Student: The target is the NTF2 domain of a putative G3BP-like protein from Schizosaccharomyces pombe: IGWMFVQEYYTYLNKEPNRLHCFYTKKSTLIHGDEGESISLCHGQQEIHNKILDLDFQNCKVLISNVDSLASSNGGIVIQVLGEMSNKGKLSRKFAQTFFLAEQPNGYFVLNDIFRF

The starting binder is an antibody Fv: VH: QVQLQQSGPRLVRPSQTLSLTCAISGDSTSIRGHVWSWIRQSPSRGLEWLGRTVYRGYWRNDYAVSVKSRITVNPDTSRNQFTLQLNSVTPEDTALYYCARADRRREVMVGYFFLYWGQGTLVTVSS VL: QSALTQPASVSGSPGQSITISCTGTSSDVENIDSVNWYQQHPDKAPKVLLYELDRRPSGVSSRFSGSKSGNTASLTISGLQAEDQADYHCSSKEDVTRTVFGGGTKLTVL

Co-folded model of the target and the binder:
């Protein structure tokens, strides 16, 4: 589950960033920013969608160096991704992204997402 | 191809229990791999999702708030079918009842849709 | 009150384009991108036309398209044909575990 999710997530980020919010629900939360940056929490699919649109991913290429996944309570999955991304052809930047996948009837959704450069 | 075949009584008296069965064929013995739902339709309320059962190491049921106190959906893996039981019916439960399989395209993405439907069973609740 | 609102009826002439709306309440705003559309002919079970707002299953005509604006999902039927006369239902998630349907729209082809 973990590796397959990571491949699909960054494929959407590269090819269909305007639908990336479809991994999230109205209960989901997201943090996205630079190391040490003071940032507001995005709560719910709509705020997450707006934040993703503001990040303006255009031909964003992602190189993944590590994917770790751990089973957690209530069938949830914690996933940590380390990698580099290059947006709009700019120099690549290292990042860490942590997801918590929660169960739904026949699958998962992203309940929590923490991204830091 | 999956086929859903419904059966059960078409007339039920008020205060009794409505029971319907949905038999699954076409994809042999795959009841555990999918989400099985009951939906009803009436002129006054349109389509109304009632509940579902799904296997996740155990059978989990989720029900619409409007019927939660009266409904049970039960899987039967040995007969490859699932049932609807709605207790204490009133004439407002008169409707065309469907069973359906919920499908999704991806494992991690919000949303699913009903691809396969039974033929429908019109149940009248009347004395 | 219904969580998804559809017009009770719409009509159009053959060859025209028509649009059917499905508007969510504030509690359903986050789910509008997961709206599904179903077509239902008389005495038949619904059939899925679109899922995930605008995705067509195999075998569904490209005349059917989906879009959104704010809290409203829209089904557009271009090149209207007589066989398009049917009931149309939208659905979405009320929460992760529960599904809600709109009230349905009767399309009449004049």
């Amino acid at each position: 589950i973990g590796w397959m999710f990571v491949q699909e997530y960054y494929t959407y980020l590269n090819k269909e960033p305007n639908r990336l919010h479809c991994f999230y629900t109205k209960k989901s939360t997201l943090i996205h920013g630079d190391e040490g940056e003071s940032i507001s929490l995005c709560h719910g699919q709509q705020e997450i969608h707006n934040k993703i649109l503001d990040l303006d991913f255009q031909n964003c290429k992602v190189l993944i160096s590590n994917v770790d996944s751990l089973a957690s309570s209530n069938g949830g999955i914690v996933i940590q991704v380390l990698g580099e991304m290059s947006n709009k052809g700019k120099l690549s930047r290292k990042f860490a992204q942590t997801f918590f996948l929660a169960e739904q009837p026949n699958g998962y959704f992203v309940l929590n997402d923490i991204f830091r450069f | 191809q999956v086929q859903l075949q419904q059966s059960g009584p078409r007339l039920v008296r008020p205060s009794q229990t409505l029971s319907l069965t949905c038999a699954i064929s076409g994809d042999s013995t795959s009841i555990r791999g999918h989400v099985w739902s009951w939906i009803r339709q009436s002129p006054s309320r349109g389509l109304e999702w009632l509940g579902r059962t799904v296997y996740r190491g155990y059978w989990r049921n989720d029900y619409a708030v409007s019927v939660k106190s009266r409904i049970t959906v039960n899987p039967d893996t040995s007969r490859n079918q699932f049932t609807l039981q709605l207790n204490s019916v009133t004439p407002e439960d008169t409707a065309l009842y469907y069973c359906a399989r919920a499908d999704r395209r991806r494992e991690v993405m919000v949303g699913y849709f009903f691809l396969y439907w039974g033929q429908g069973t019109l149940v009248t609740v009347s004395s | 009150q219904s969580a998804l609102t559809q017009p009770a009826s719409v009509s159009g002439s053959p060859g025209q384009s028509i649009t059917i709306s499905c508007t969510g309440t504030s509690s359903d705003v986050e789910n509008i991108d997961s709206v599904n559309w179903y077509q239902q002919h008389p005495d038949k079970a619904p059939k899925v036309l679109l899922y995930e707002l605008d995705r067509r299953p195999s075998g569904v005509s490209s005349r059917f398209s989906g879009s959104k604006s704010g809290n409203t999902a829209s089904l557009t039927i271009s090149g209207l044909q007589a066989e398009d006369q049917a009931d149309y239902h939208c659905s979405s998630k009320e929460d992760v575990t529960r599904t809600v349907f709109g009230g349905g729209t009767k399309l009449t082809v004049l």

How does it sit?

Tutor: All structures and binding outcomes here are predicted, not measured. Numbering is sequential along each chain; binder residues are marked heavy or light, and the rest are the target's. In CDR-H3, heavy V108 and M109 nestle among F5, Y12, F23, L101, Y108 and F109, while heavy R106 pairs with E8. Heavy R104 meets N106, CDR-H2 reaches E103 through P105, and the light chain borders R19, H21 and K26.

Student: Heavy R56 salt-bridges E103, heavy R105 has no steady partner, and heavy E107 touches I1 and bonds to Y108's backbone. Does heavy R56K+R105E+E107L cost us any binding?

Tutor: No, it gains predicted binding and becomes the reference, the design we build on. The lysine keeps the salt bridge; the leucine keeps I1 but loses the backbone bond. Leucine may suit that greasy neighbour, though no mutation is isolated.

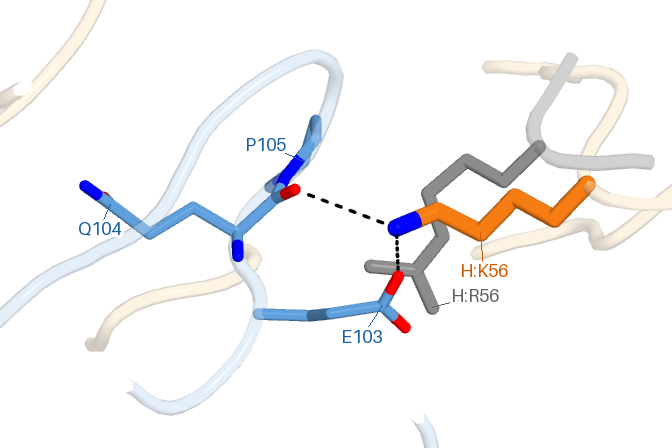
Heavy R56K near E103, Q104 and P105, with the old side chain gray, the new orange and target residues blue. Here and below, any dashes link polar atoms that lie close in one sampled model; the text goes by what most predictions agree on, which may be fewer bonds.

Student: Heavy K56 pairs with E103, light D33 hydrogen-bonds H21, and light V96 rests against T25 and F109. Tell me what heavy K56T + light D33S+V96H does to affinity.

Tutor: It lowers predicted affinity, so the reference stays. No reliable pose emerges, but losing a charge pair and a hydrophobic contact could be responsible.

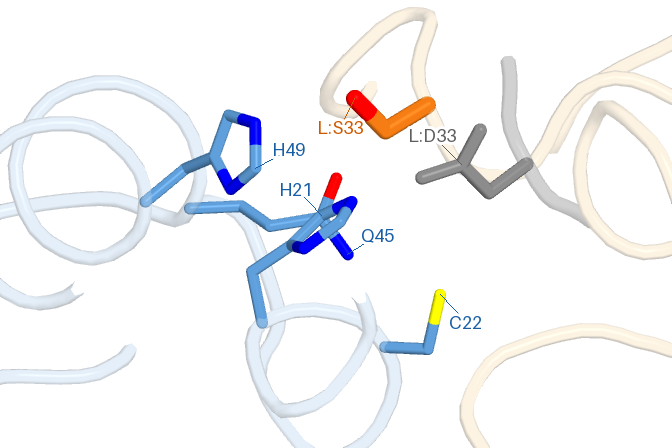
Light D33S near H21, C22, Q45 and H49.

Student: Heavy R106 engages E8 and Y12, heavy L107 touches I1, and light S34 has no regular contact. Does heavy R106H+L107E + light S34D outperform the reference?

Tutor: No, it is predicted to underperform. Histidine keeps Y12 but loses E8, glutamate trades I1 for Y108's backbone, and aspartate finds no partner. Heavy K56 also loses its salt bridge, so weaker charge pairing is a plausible cause.

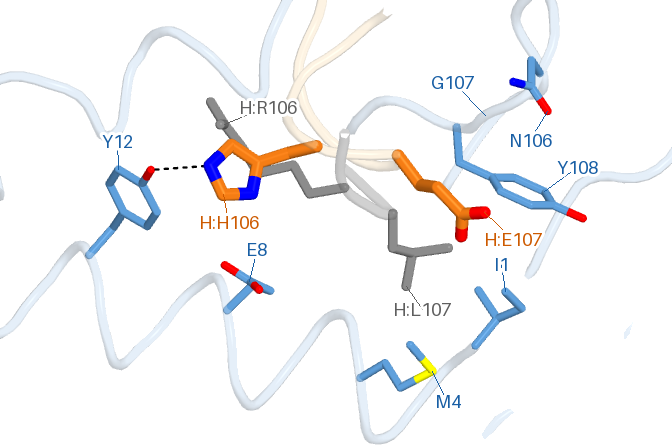
Heavy L107E and R106H near I1, E8, Y12 and Y108.

Student: Light S27 and E30 contact K26, while light L53 grazes R19. What is the net effect of light S27E+E30W+L53W?

Tutor: A slight gain in computed binding, and we carry it forward. Both K26 contacts go, but light W53 lies against R19 and C22, where its broad ring may compensate.

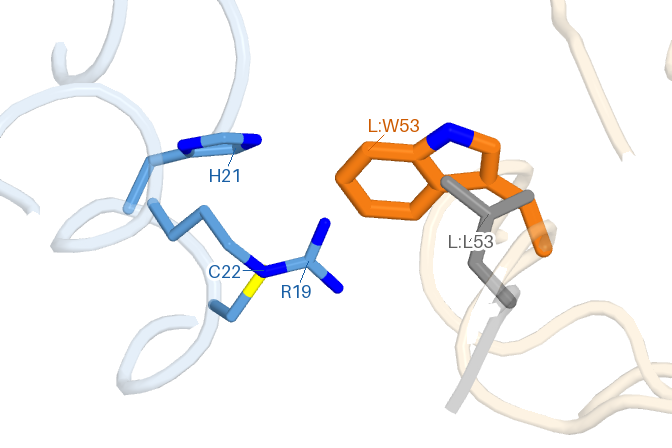
Light L53W near R19, H21 and C22.

Student: Heavy G111 just brushes Q104 and N106. Does heavy G111T cost us anything?

Tutor: No, predicted binding roughly holds, and we keep the reference. Threonine makes no lasting contact. Heavy Y112 gains hydrogen bonds to the N106 and G107 backbones, without evident benefit.

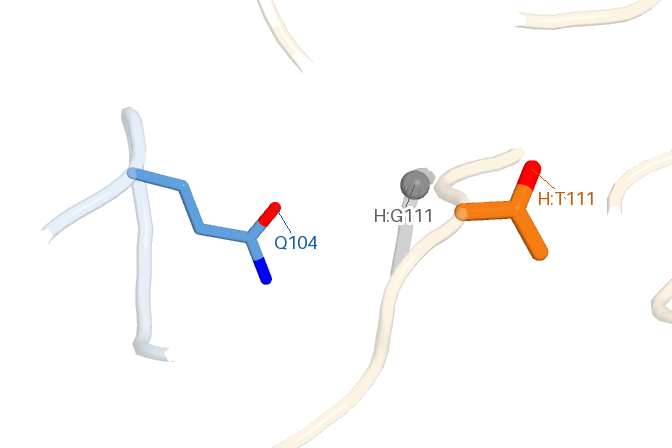
Heavy G111T near Q104.

Student: Heavy R106 lies against E8 and Y12. Tell me what heavy R106G does to affinity.

Tutor: It sharply lowers predicted affinity and is dropped. There is no trustworthy pose to inspect. Glycine removes the side chain that reached those residues and may also loosen the loop.

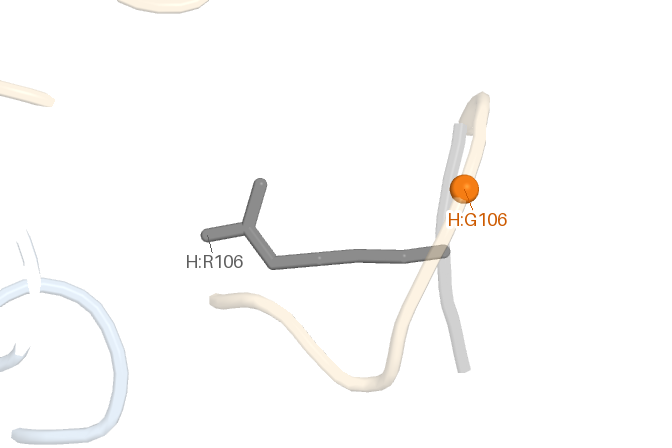
Heavy R106G, with the old binder laid onto the new pose.

Student: Heavy T29 has no steady contact, heavy A102 skims N106, and heavy R104 bonds to N106's backbone. Is it correct that heavy T29I+A102I+R104K outperforms the reference?

Tutor: No, it underperforms by a wide margin in the prediction. Without a dependable pose, crowding or lost hydrogen bonding near N106 is only a guess.

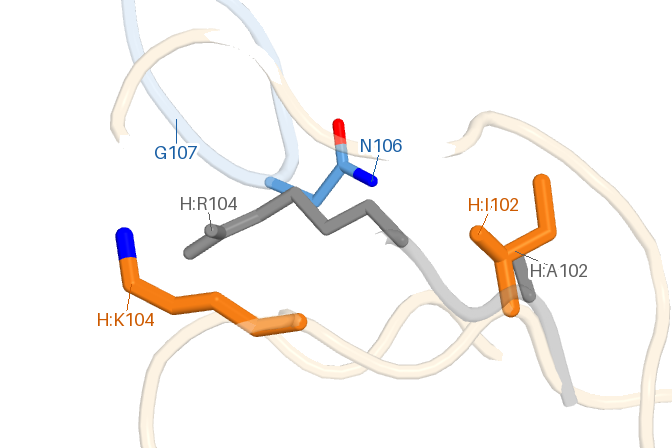
Heavy R104K and A102I near N106 and G107, with the old binder laid onto the new pose.

Student: Heavy R52 leans on P105, and heavy R104 and Y112 on N106. What is the net effect of heavy R52E+R104H+Y112H?

Tutor: Essentially none on modelled binding, so the reference stands. Glutamate hardly reaches P105, but both histidines touch N106. Heavy position 104 loses its hydrogen bond there while heavy A102 gains one, perhaps balancing it.

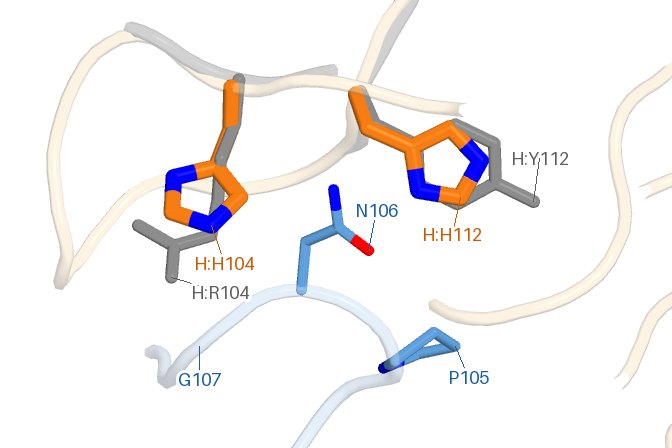
Heavy R104H and Y112H near P105, N106 and G107.

Student: Light T97 has no consistent target contact. Does light T97D cost us any binding?

Tutor: No, it gains predicted binding and becomes the reference. The aspartate only grazes P105, and heavy Y112 leaves N106, so the contacts don't explain this round.

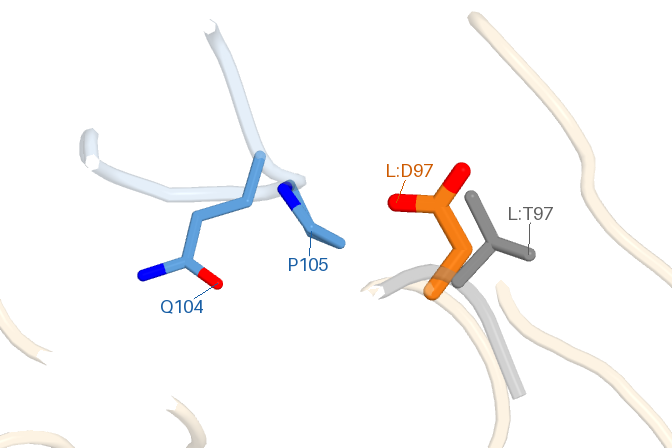
Light T97D near Q104 and P105.

Student: Light D33 hydrogen-bonds H21 and touches Q45; light E52 salt-bridges R19 and touches C22. Tell me what light D33T+E52Q does to affinity.

Tutor: It raises expected affinity, and both mutations are kept. Threonine fits against H21, C22 and Q45, hydrogen-bonding Q45. Glutamine retains only a backbone bond to R19, and heavy R106 regains its E8 salt bridge. Threonine's fit may outweigh the lost R19 pairing, though the mutations aren't separated.

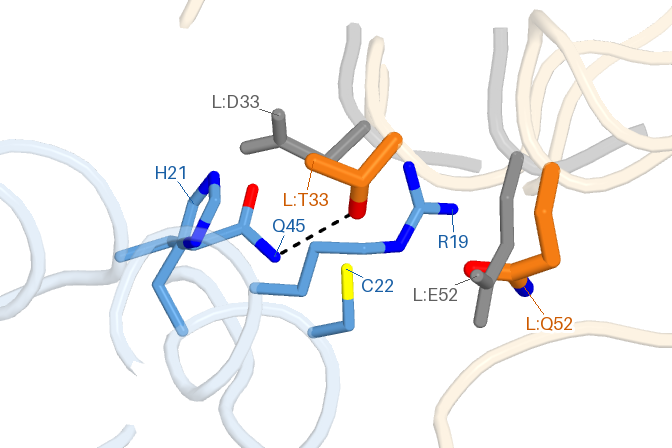
Light D33T and E52Q near R19, H21, C22 and Q45.

Student: Heavy G33 bonds to N106 through its backbone. Does heavy G33Y outperform the reference?

Tutor: No, its modelled binding is weaker. The bond disappears, and heavy M109 loses its packing with Y12, C22 and F23. The added bulk may shift how the binder sits.

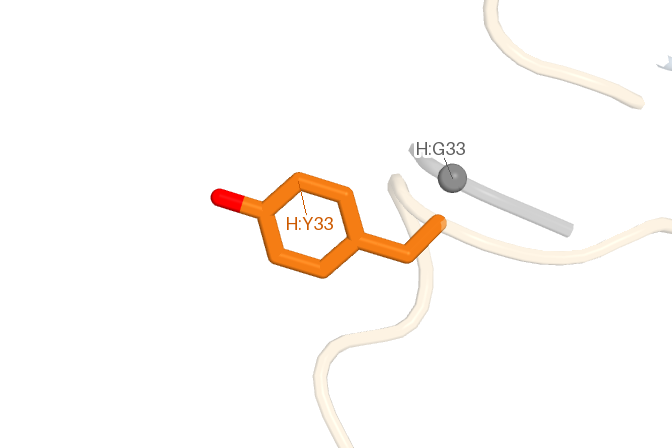
The site of heavy G33Y.

Student: Heavy V54 brushes N106, heavy R104 bonds to the P105 and N106 backbones, and light V96 touches Q104 and F109. What is the net effect of heavy V54E+R104H + light V96L?

Tutor: A net loss in predicted binding, so we discard it. Glutamate gains contacts with P105 and N106, and leucine trades Q104 for T25. Histidine loses the P105 bond, and heavy K56 its bond to Q104. Those losses may matter, but heavy R104H was tolerated in other company, so blame is uncertain.

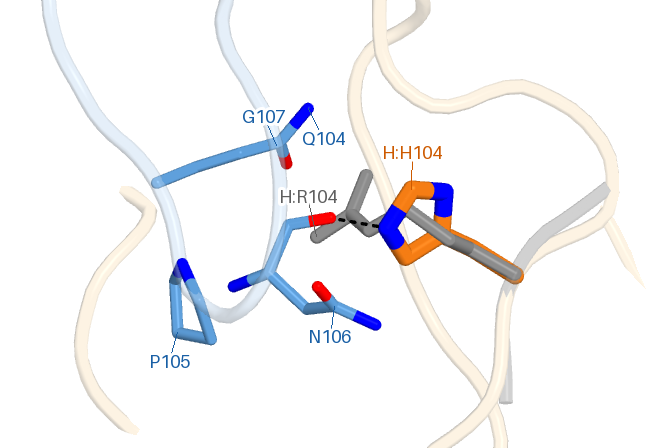
Heavy R104H near Q104, P105, N106 and G107.

Student: Heavy R104 holds those same backbones, and light T33 meets H21, C22 and Q45. Does heavy R104K + light T33D cost us anything?

Tutor: Yes, computed binding falls, and the reference stays. Lysine touches N106 without either hydrogen bond, aspartate contacts only H21, and heavy R106 loses its salt bridge. Either mutation could be responsible.

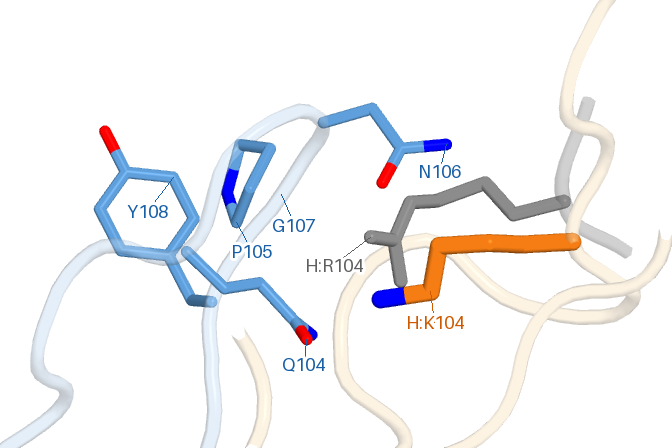
Heavy R104K near Q104 through Y108.

Student: Light W53 covers R19 and C22. Tell me what light W53L does to affinity.

Tutor: It lowers predicted affinity, so tryptophan stays. Leucine holds neither contact. This lone reversal supports the idea that the large ring spans a surface leucine cannot.

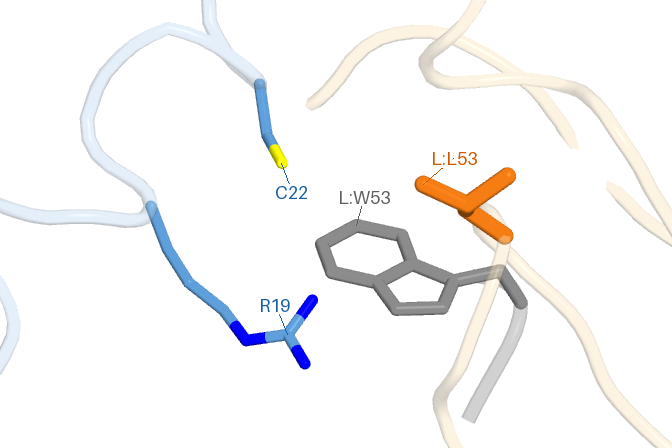
Light W53L near R19 and C22.

Student: Which design comes out best overall?

Tutor: The one carrying heavy R56K+R105E+E107L and light S27E+E30W+D33T+E52Q+L53W+T97D: VH: QVQLQQSGPRLVRPSQTLSLTCAISGDSTSIRGHVWSWIRQSPSRGLEWLGRTVYKGYWRNDYAVSVKSRITVNPDTSRNQFTLQLNSVTPEDTALYYCARADRERLVMVGYFFLYWGQGTLVTVSS VL: QSALTQPASVSGSPGQSITISCTGTSEDVWNITSVNWYQQHPDKAPKVLLYQWDRRPSGVSSRFSGSKSGNTASLTISGLQAEDQADYHCSSKEDVDRTVFGGGTKLTVL

It is predicted to bind far better than the start, with moderate confidence in its interface.

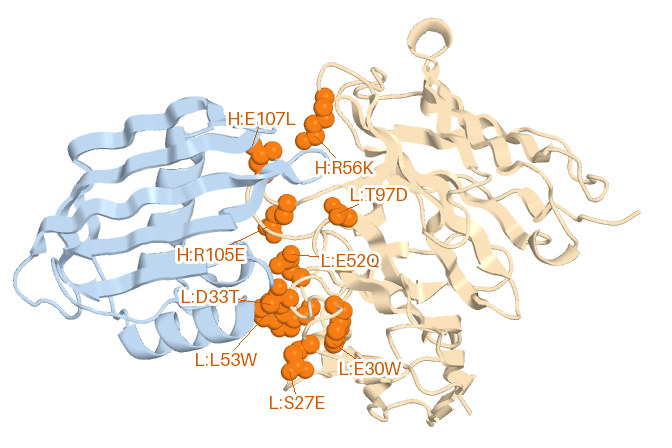
The final complex, with the target pale blue, the binder pale orange and side chains that differ from the start as orange spheres.

Student: What does this target want from a binder?

Tutor: The predictions favor a hydrophobic CDR-H3 tip, heavy L107 through V110, filling the aromatic patch and pairing with the backbones of Y108 and C22, although heavy positions 108 to 110 are never varied. Around it, they favor positive side chains: heavy R106 facing E8, heavy K56 facing E103 and, less certainly, heavy R104 donating hydrogen bonds to the P105 and N106 backbones.

On the light chain, they favor a broad aromatic at 53 over R19 and C22, probably threonine at 33 beside H21 and Q45, and aspartate at 97 for unclear reasons. They argue against stripping heavy R106's side chain, putting a bulky ring at heavy G33, or shrinking light W53. Lysine at heavy 104 and replacements for light V96 also fare poorly, but are seen only alongside other mutations.